The target is the ribonuclease P protein component from Spirochaetaceae: MRKNLTKAEILRSKPEISIVFSSKVVYRTQGLHLRIVENDLGWSRVLFTTPRMFRGAVARNRARRHVREVYRLIKGQLRGHYDMAFVLYPGLYEFSDRFLQVETLLRRAEAIPQS

The starting binder is a nanobody, numbered sequentially along its chain: QVQLVESGGGLVQPGGSLRLSCVASGFTSSIYSMNWFRQAPGKEREFVAGVIVGYNLTYYADSVKGRFTVSRDDAKNTVYLQMNSLKPEDTGVYYCKRRDSDDMPFLWGQGTQVTVSS

Backbone model:
Amino acid sequence: MRKNLTKAEILRSKPEISIVFSSKVVYRTQGLHLRIVENDLGWSRVLFTTPRMFRGAVARNRARRHVREVYRLIKGQLRGHYDMAFVLYPGLYEFSDRFLQVETLLRRAEAIPQS
Amino acid sequence: QVQLVESGGGLVQPGGSLRLSCVASGFTSSIYSMNWFRQAPGKEREFVAGVIVGYNLTYYADSVKGRFTVSRDDAKNTVYLQMNSLKPEDTGVYYCKRRDSDDMPFLWGQGTQVTVSS
Repeated sequence: MRKNLTKAEILRSKPEISIVFSSKVVYRTQGLHLRIVENDLGWSRVLFTTPRMFRGAVARNRARRHVREVYRLIKGQLRGHYDMAFVLYPGLYEFSDRFLQVETLLRRAEAIPQS
Repeated sequence: QVQLVESGGGLVQPGGSLRLSCVASGFTSSIYSMNWFRQAPGKEREFVAGVIVGYNLTYYADSVKGRFTVSRDDAKNTVYLQMNSLKPEDTGVYYCKRRDSDDMPFLWGQGTQVTVSS
């Protein structure tokens, strides 16, 4: 699936973001963390954010662009409806590295089929 | 044990074509990336093209879009790079690089030389 994220698919409200970040379960791999909870909306929502230590606006924007594109490509495989927060850490990561990071965390969270 | 071997490089005139192969052995993962990089003398390695095996997803550097194509033969554990409309700036050593979804270390092949010259 290659459709852009709609406004409804963006996790934006402070109370809803707070709920996701209050989850005690964090899925981690080198370069990416994920918090994920089920919702009752009938669609999934996503936030891509960077921690304060991630310096450089160009590097942050590149990381967000890559992970957003990866999510767009993989979201059709989601098994349910979730609110998700991806925290992007710095590193020399190409697009394909970000793909494997996102795929691994969603698979560990059982949000996409096991391959 | 585990290894990646590139082949298919050579000398070709501008406008010509070459097909590179990257043969993998000793790997068991069903989801992985296989990327082509190239390095010209005095320059850093740069990404060229690649595939996420398991999702059959290909992607290309802007400089090679429309001229290069990645394909696979899973029975032979081989990823190909078809290079058409070659230009002198495509000259360099071409490397394949593999990273598995469950494996933090990546592996590089030894490289194959591509020279585009009249």

Every structure and every effect on binding described here comes from computation, not from experiment.

Following p.Tyr55Asn/p.Ser101Tyr, predicted binding to the target is sharply reduced. In the starting design, CDR2's Tyr55 lies against target Ile74, Gln77, Phe99 and Glu103, and hydrogen-bonds to that glutamate, while CDR3's Ser101 only grazes target Leu100. The mutant has no reliable placement on the target. Asparagine is probably too small to replace the ring, though the added bulk at 101 may contribute. The starting design remains the current lead.

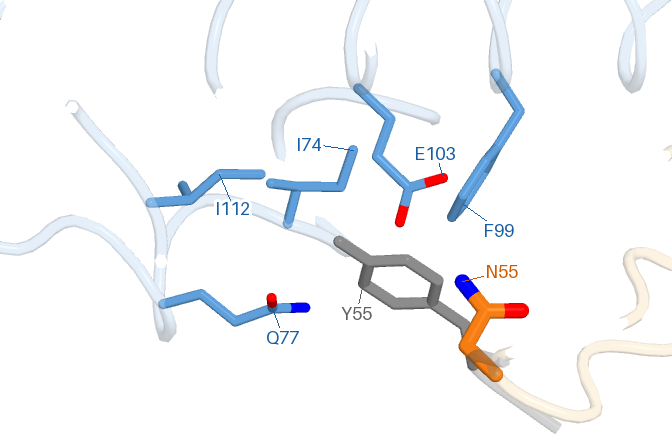
The p.Tyr55Asn substitution beside target Ile74, Gln77, Phe99 and Glu103, with the old side chain gray, the new one orange and target residues blue. In every panel, a dashed line is a polar contact in that particular model; the discussion ignores those that don't recur across predictions.

The binder with p.Ser33Ala/p.Arg99Gln/p.Met104Phe should bind less avidly than the current lead. In CDR1, Ala33 rests on target Leu100, which serine only brushed. In CDR3, Gln99 keeps arginine's contact with that leucine but cannot make its salt bridge to target Asp97, a likely cost. Neither methionine nor phenylalanine at 104 finds a lasting partner, and binder Tyr55 leaves target Ile74.

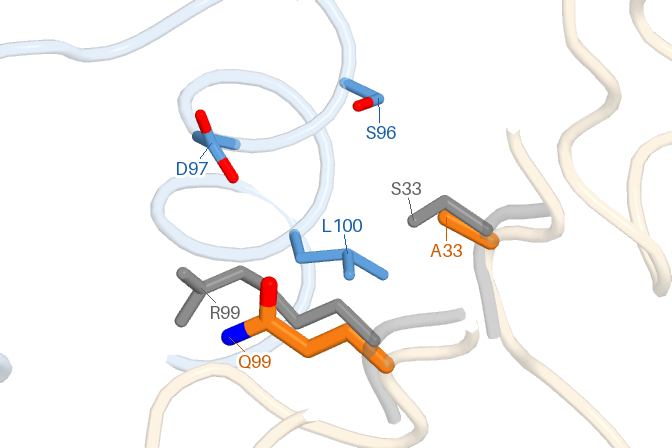
The p.Arg99Gln and p.Ser33Ala substitutions near target Ser96, Asp97 and Leu100.

It would seem that p.Arg99Glu/p.Asp102Val leaves predicted affinity lower. Val102 in CDR3 meets target Thr29, Leu100, Gln101 and Thr104, where aspartate had no stable contact. But Glu99 puts a negative charge beside target Asp97, and trading attraction for repulsion plausibly outweighs the new packing. Binder Tyr55 again loses target Ile74.

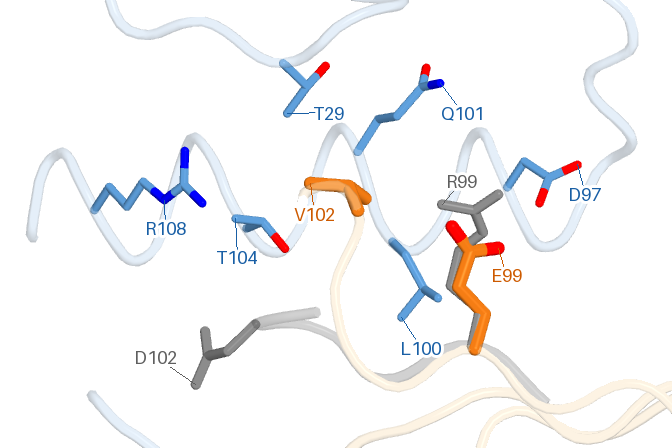
The p.Asp102Val and p.Arg99Glu substitutions near target Thr29, Asp97, Leu100 and Thr104, with the old binder laid onto the new pose.

With p.Tyr55Leu/p.Arg99Lys/p.Ser101Thr, computed binding falls steeply, and the model cannot settle on a complex. These changes look mild, yet leucine lacks tyrosine's broad face and its hydroxyl for target Glu103, lysine offers target Asp97 fewer hydrogen-bonding options than arginine, and threonine adds a branch near target Leu100. We cannot tell which matters most.

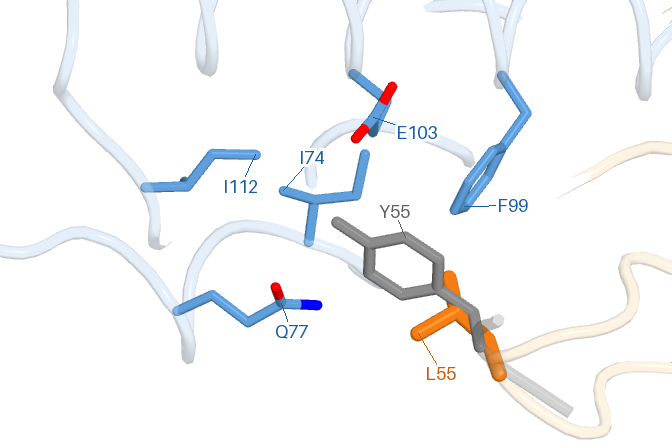
The p.Tyr55Leu substitution beside target Ile74, Gln77, Phe99 and Glu103.

We expect the p.Ser30Asp/p.Ser33Gly/p.Asp102Ser mutant to bind far less avidly than the current lead. In CDR1, position 30 loses its faint touch on target Ser115, and Gly33 only skims target Leu100. Binder Ser102 and Asp103 gain hydrogen bonds to target Thr29, with Ser102 also meeting target Leu100 and Gln101. Meanwhile, binder Tyr55 and Tyr59 release target Ile74 and Ser96, respectively. These exchanges do not readily explain so large a drop.

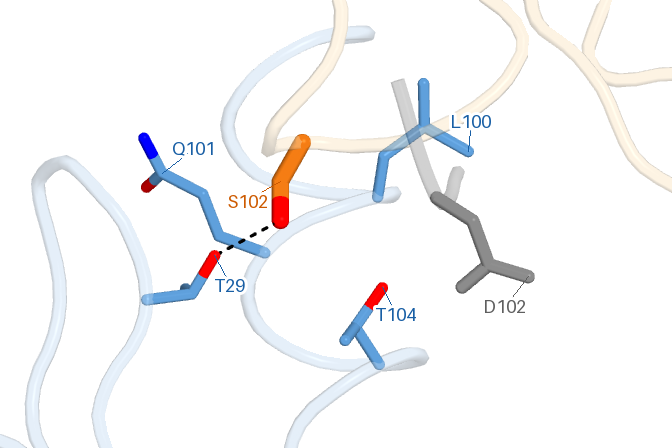
The p.Asp102Ser substitution near target Thr29, Leu100, Gln101 and Thr104, with the old binder laid onto the new pose.

It appears that p.Asn56Gly/p.Leu57Val/p.Met104Phe leaves modelled affinity higher. In CDR2, position 56 stays out of contact, and Val57 keeps leucine's hydrophobic partners, target Leu73, Phe95 and Phe99. Phe104 now settles against target Thr29, Leu100, Gln101 and Thr104, between a strand and a helix, although binder Tyr55 loses target Ile74. Burying the new ring is an attractive explanation, but the same phenylalanine found no partner in the second mutant, so the accompanying substitutions seem to matter. All three are carried forward in the new current lead.

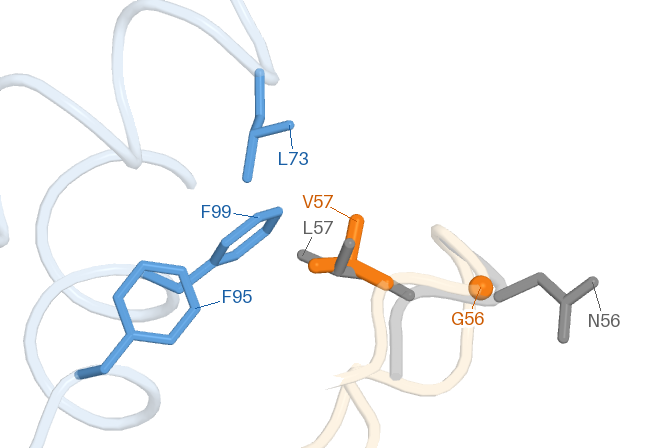
The p.Leu57Val and p.Asn56Gly substitutions near target Leu73, Phe95 and Phe99.

After p.Asn35Leu/p.Arg99Tyr/p.Asp100Tyr, predicted binding is greatly weakened, with no trustworthy binding geometry. Leucine cannot make the hydrogen bond from CDR1's Asn35 to target Ser96, and Tyr99 cannot form a salt bridge with target Asp97. Binder position 100, which only brushed target Leu100, also takes on a large ring. Losing two polar anchors together may be the problem.

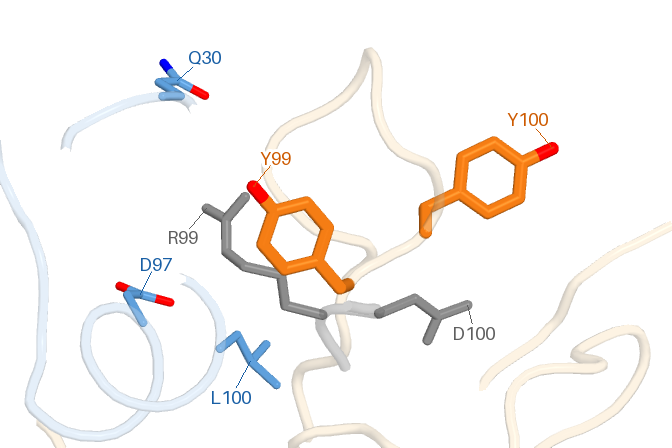
The p.Arg99Tyr and p.Asp100Tyr substitutions near target Gln30, Asp97 and Leu100, with the mutant laid onto the earlier design's pose.

The binder carrying p.Tyr59Val/p.Phe104Tyr should bind much less avidly than the current lead. CDR2's Tyr59 spans target Phe95 and Ser96, whereas valine reaches only Phe95. Tyr104 holds none of phenylalanine's contacts, perhaps because its hydroxyl is hard to accommodate there. Both substitutions cost packing, so neither alone can be blamed.

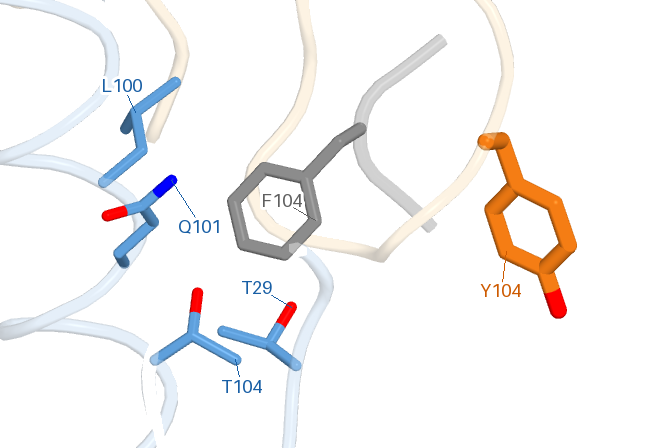
The p.Phe104Tyr substitution near target Thr29, Leu100, Gln101 and Thr104.

It would seem that p.Ser30Lys/p.Val57Tyr leaves predicted affinity far lower. Lys30 has no lasting partner. Tyr57 keeps target Leu73 and Phe95, but gives up Phe99 for contact with Arg2 and a hydrogen bond to Glu69. The whole binder shifts, bringing its Tyr32 to target Leu100 and Glu103, and its Phe37 to target Glu94. The ring may be too large for a spot that suits valine or leucine, and the new contacts apparently do not compensate.

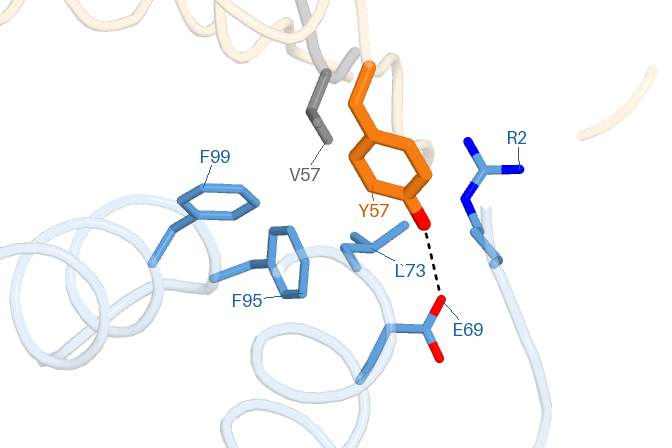
The p.Val57Tyr substitution among target Arg2, Glu69, Leu73, Phe95 and Phe99.

Following p.Tyr55Trp/p.Asp100Glu, predicted binding is enhanced. Trp55 gives up tyrosine's hydrogen bond to target Glu103 but still lies against Gln77, Phe99 and Glu103, while recovering Ile74 and reaching Ile112. A larger ring plausibly covers this mostly hydrophobic patch better. Glu100, like aspartate, only grazes target Leu100, yet neighbouring binder Ser101 now hydrogen-bonds to target Glu103, Thr104 and Arg107. Either substitution could contribute, and both pass into the new current lead.

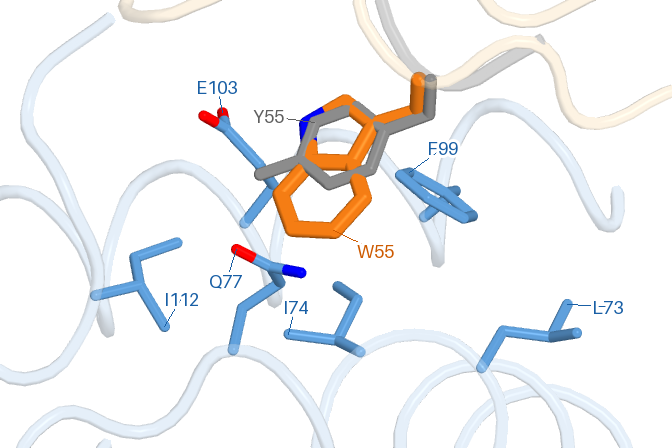
The p.Tyr55Trp substitution among target Ile74, Gln77, Phe99, Glu103 and Ile112.

The p.Tyr59Leu/p.Ser101Asn mutant is expected to bind far less avidly than the current lead. Leu59 retains target Phe95 but loses Ser96. Asn101 forfeits serine's hydrogen bonds and merely brushes target Leu100 and Thr104, suggesting that this niche needs a small side chain. Binder Asp102 abandons its backbone hydrogen bond to target Thr104 and its salt bridge to Arg107, turning to Thr29 and the backbone of Gln30. Binder Val57 also loses target Leu73, while binder Phe37 picks up target Glu94.

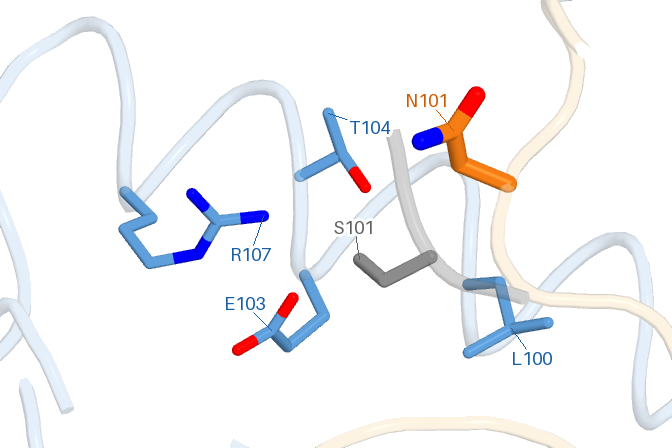
The p.Ser101Asn substitution near target Leu100, Glu103, Thr104 and Arg107.

It appears that p.Tyr32Asn/p.Tyr59Val/p.Asp103Ser leaves computed affinity much lower, and no convincing complex emerges. CDR1's Tyr32 had only a light touch on target Leu100, but Tyr59 covered target Phe95 and Ser96, and CDR3's Asp103 formed a salt bridge with target Arg108. Removing two rings and a charge pair may together take away too much support.

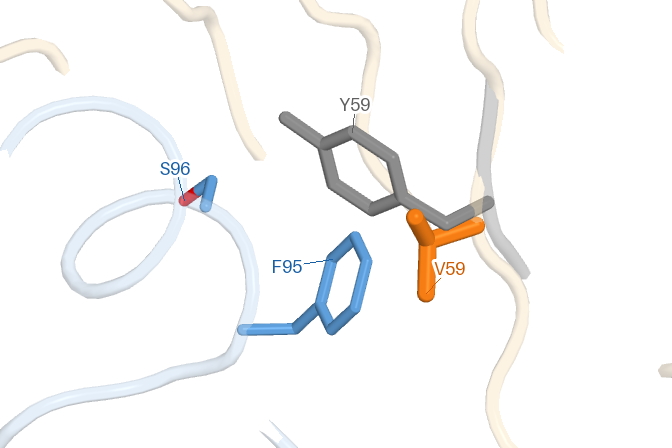
The p.Tyr59Val substitution beside target Phe95 and Ser96.

With p.Ser101Met/p.Asp102Ser, modelled binding is greatly reduced. Methionine has no hydroxyl to maintain the bonds to target Glu103, Thr104 and Arg107, and only skims Leu100 and Thr104. Asp102 had paired with target Arg107 and Arg108 and bonded to Thr104 through its backbone; serine instead bonds to Thr29 and rests on Leu100 and Gln101. Binder Trp55 loses target Ile112, and binder Phe104 loses target Thr29 and Leu100. This polar stretch of CDR3 may therefore help position the rings as well.

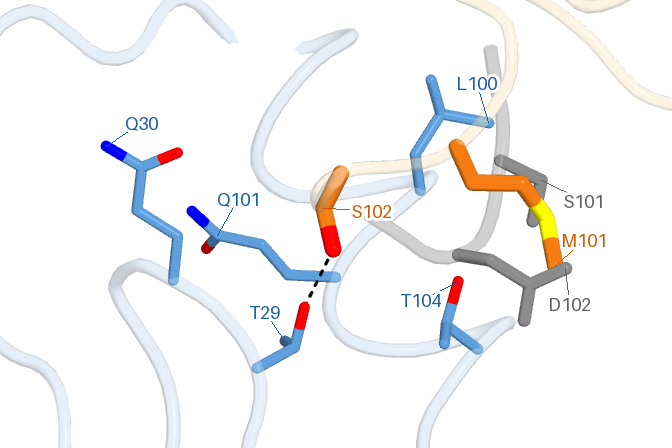
The p.Asp102Ser and p.Ser101Met substitutions near target Thr29, Leu100, Gln101 and Thr104, with the old binder laid onto the new pose.

The binder with p.Ile52Trp/p.Asp103Ser should bind much less avidly than the current lead, and its placement is uncertain. CDR2's Ile52 fits against target Ser96 and Phe99, where tryptophan may simply lack room. Ser103 also removes the charge that paired with target Arg108, so crowding is only one possible cause.

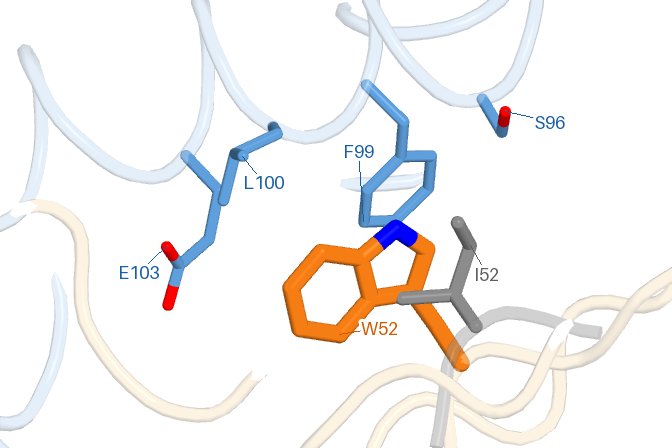
The p.Ile52Trp substitution near target Ser96, Phe99, Leu100 and Glu103.

It would seem that p.Tyr59Gln/p.Phe104Asn leaves predicted affinity far lower. Gln59, like valine and leucine, touches target Phe95 but misses Ser96. The small, polar Asn104 keeps none of the ring's contacts. Binder Ser101 also loses its hydrogen bonds, although binder Asp102 gains one to target Thr29. Amides appear to be poor replacements for this pair of rings.

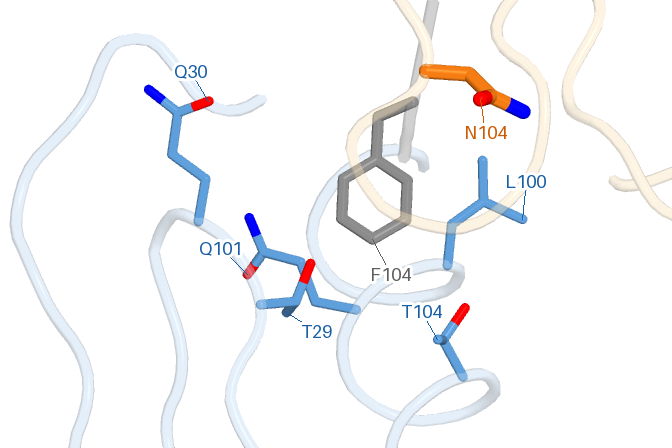
The p.Phe104Asn substitution near target Thr29, Leu100, Gln101 and Thr104.

Following p.Ser33Asp/p.Tyr59Glu/p.Phe104Tyr, predicted binding drops sharply, and no dependable complex is found. Ser33 lightly touched target Ser96 and Leu100, and Tyr59 lay on target Phe95 and Ser96. Acids at both positions could be repelled by nearby target Asp97 and be costly to bury. Tyr104, which failed to hold its contacts earlier, may add to the loss.

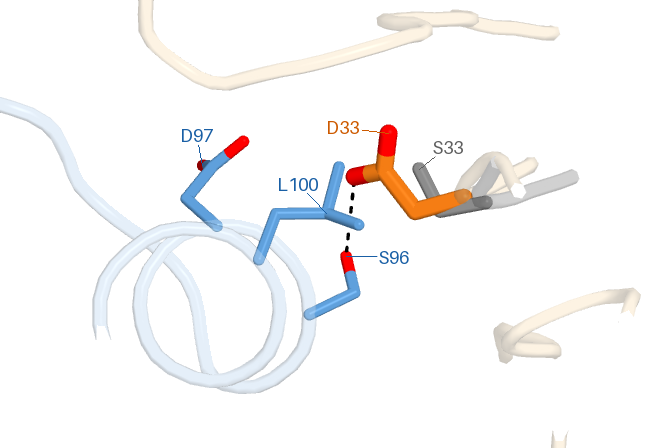
The p.Ser33Asp substitution near target Ser96, Asp97 and Leu100.

The best design overall carries p.Tyr55Trp/p.Asn56Gly/p.Leu57Val/p.Asp100Glu/p.Met104Phe. Its modelled interface is confident, and it is predicted to bind far better than the starting nanobody: QVQLVESGGGLVQPGGSLRLSCVASGFTSSIYSMNWFRQAPGKEREFVAGVIVGWGVTYYADSVKGRFTVSRDDAKNTVYLQMNSLKPEDTGVYYCKRRESDDFPFLWGQGTQVTVSS

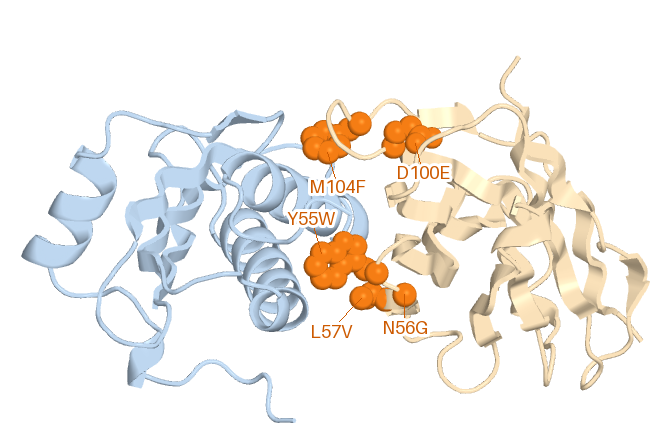
The whole final complex, with the target pale blue, the binder pale orange and side chains that differ from the start shown as orange spheres.

So what does this target want? Bearing in mind that no substitution was tested alone, the predictions favor a binder that follows the helical face from target Phe95 to Arg108, combining close packing with matched charges.

In CDR2, they favor tryptophan at 55 for the patch around target Ile74, Phe99 and Ile112, compact aliphatic side chains at 52 and 57 against target Phe99, and tyrosine at 59 across target Phe95 and Ser96. In CDR1, Ile31 rests on target Glu103, and Asn35 supplies a hydrogen bond to target Ser96. In CDR3, they favor arginine at 99 opposite target Asp97, serine at 101 to bond with target Glu103, Thr104 and Arg107, aspartates at 102 and 103 facing the target's Arg107 and Arg108, and phenylalanine at 104 between target Thr29 and Leu100.

The predictions argue against shrinking the rings at binder positions 55 and 59, putting rings at 52 or 57, enlarging 101, making 104 more polar, or bringing acids near target Asp97. New contacts are a poor bargain in these models when they come at the expense of the salt bridges or the binder's seating on the helix.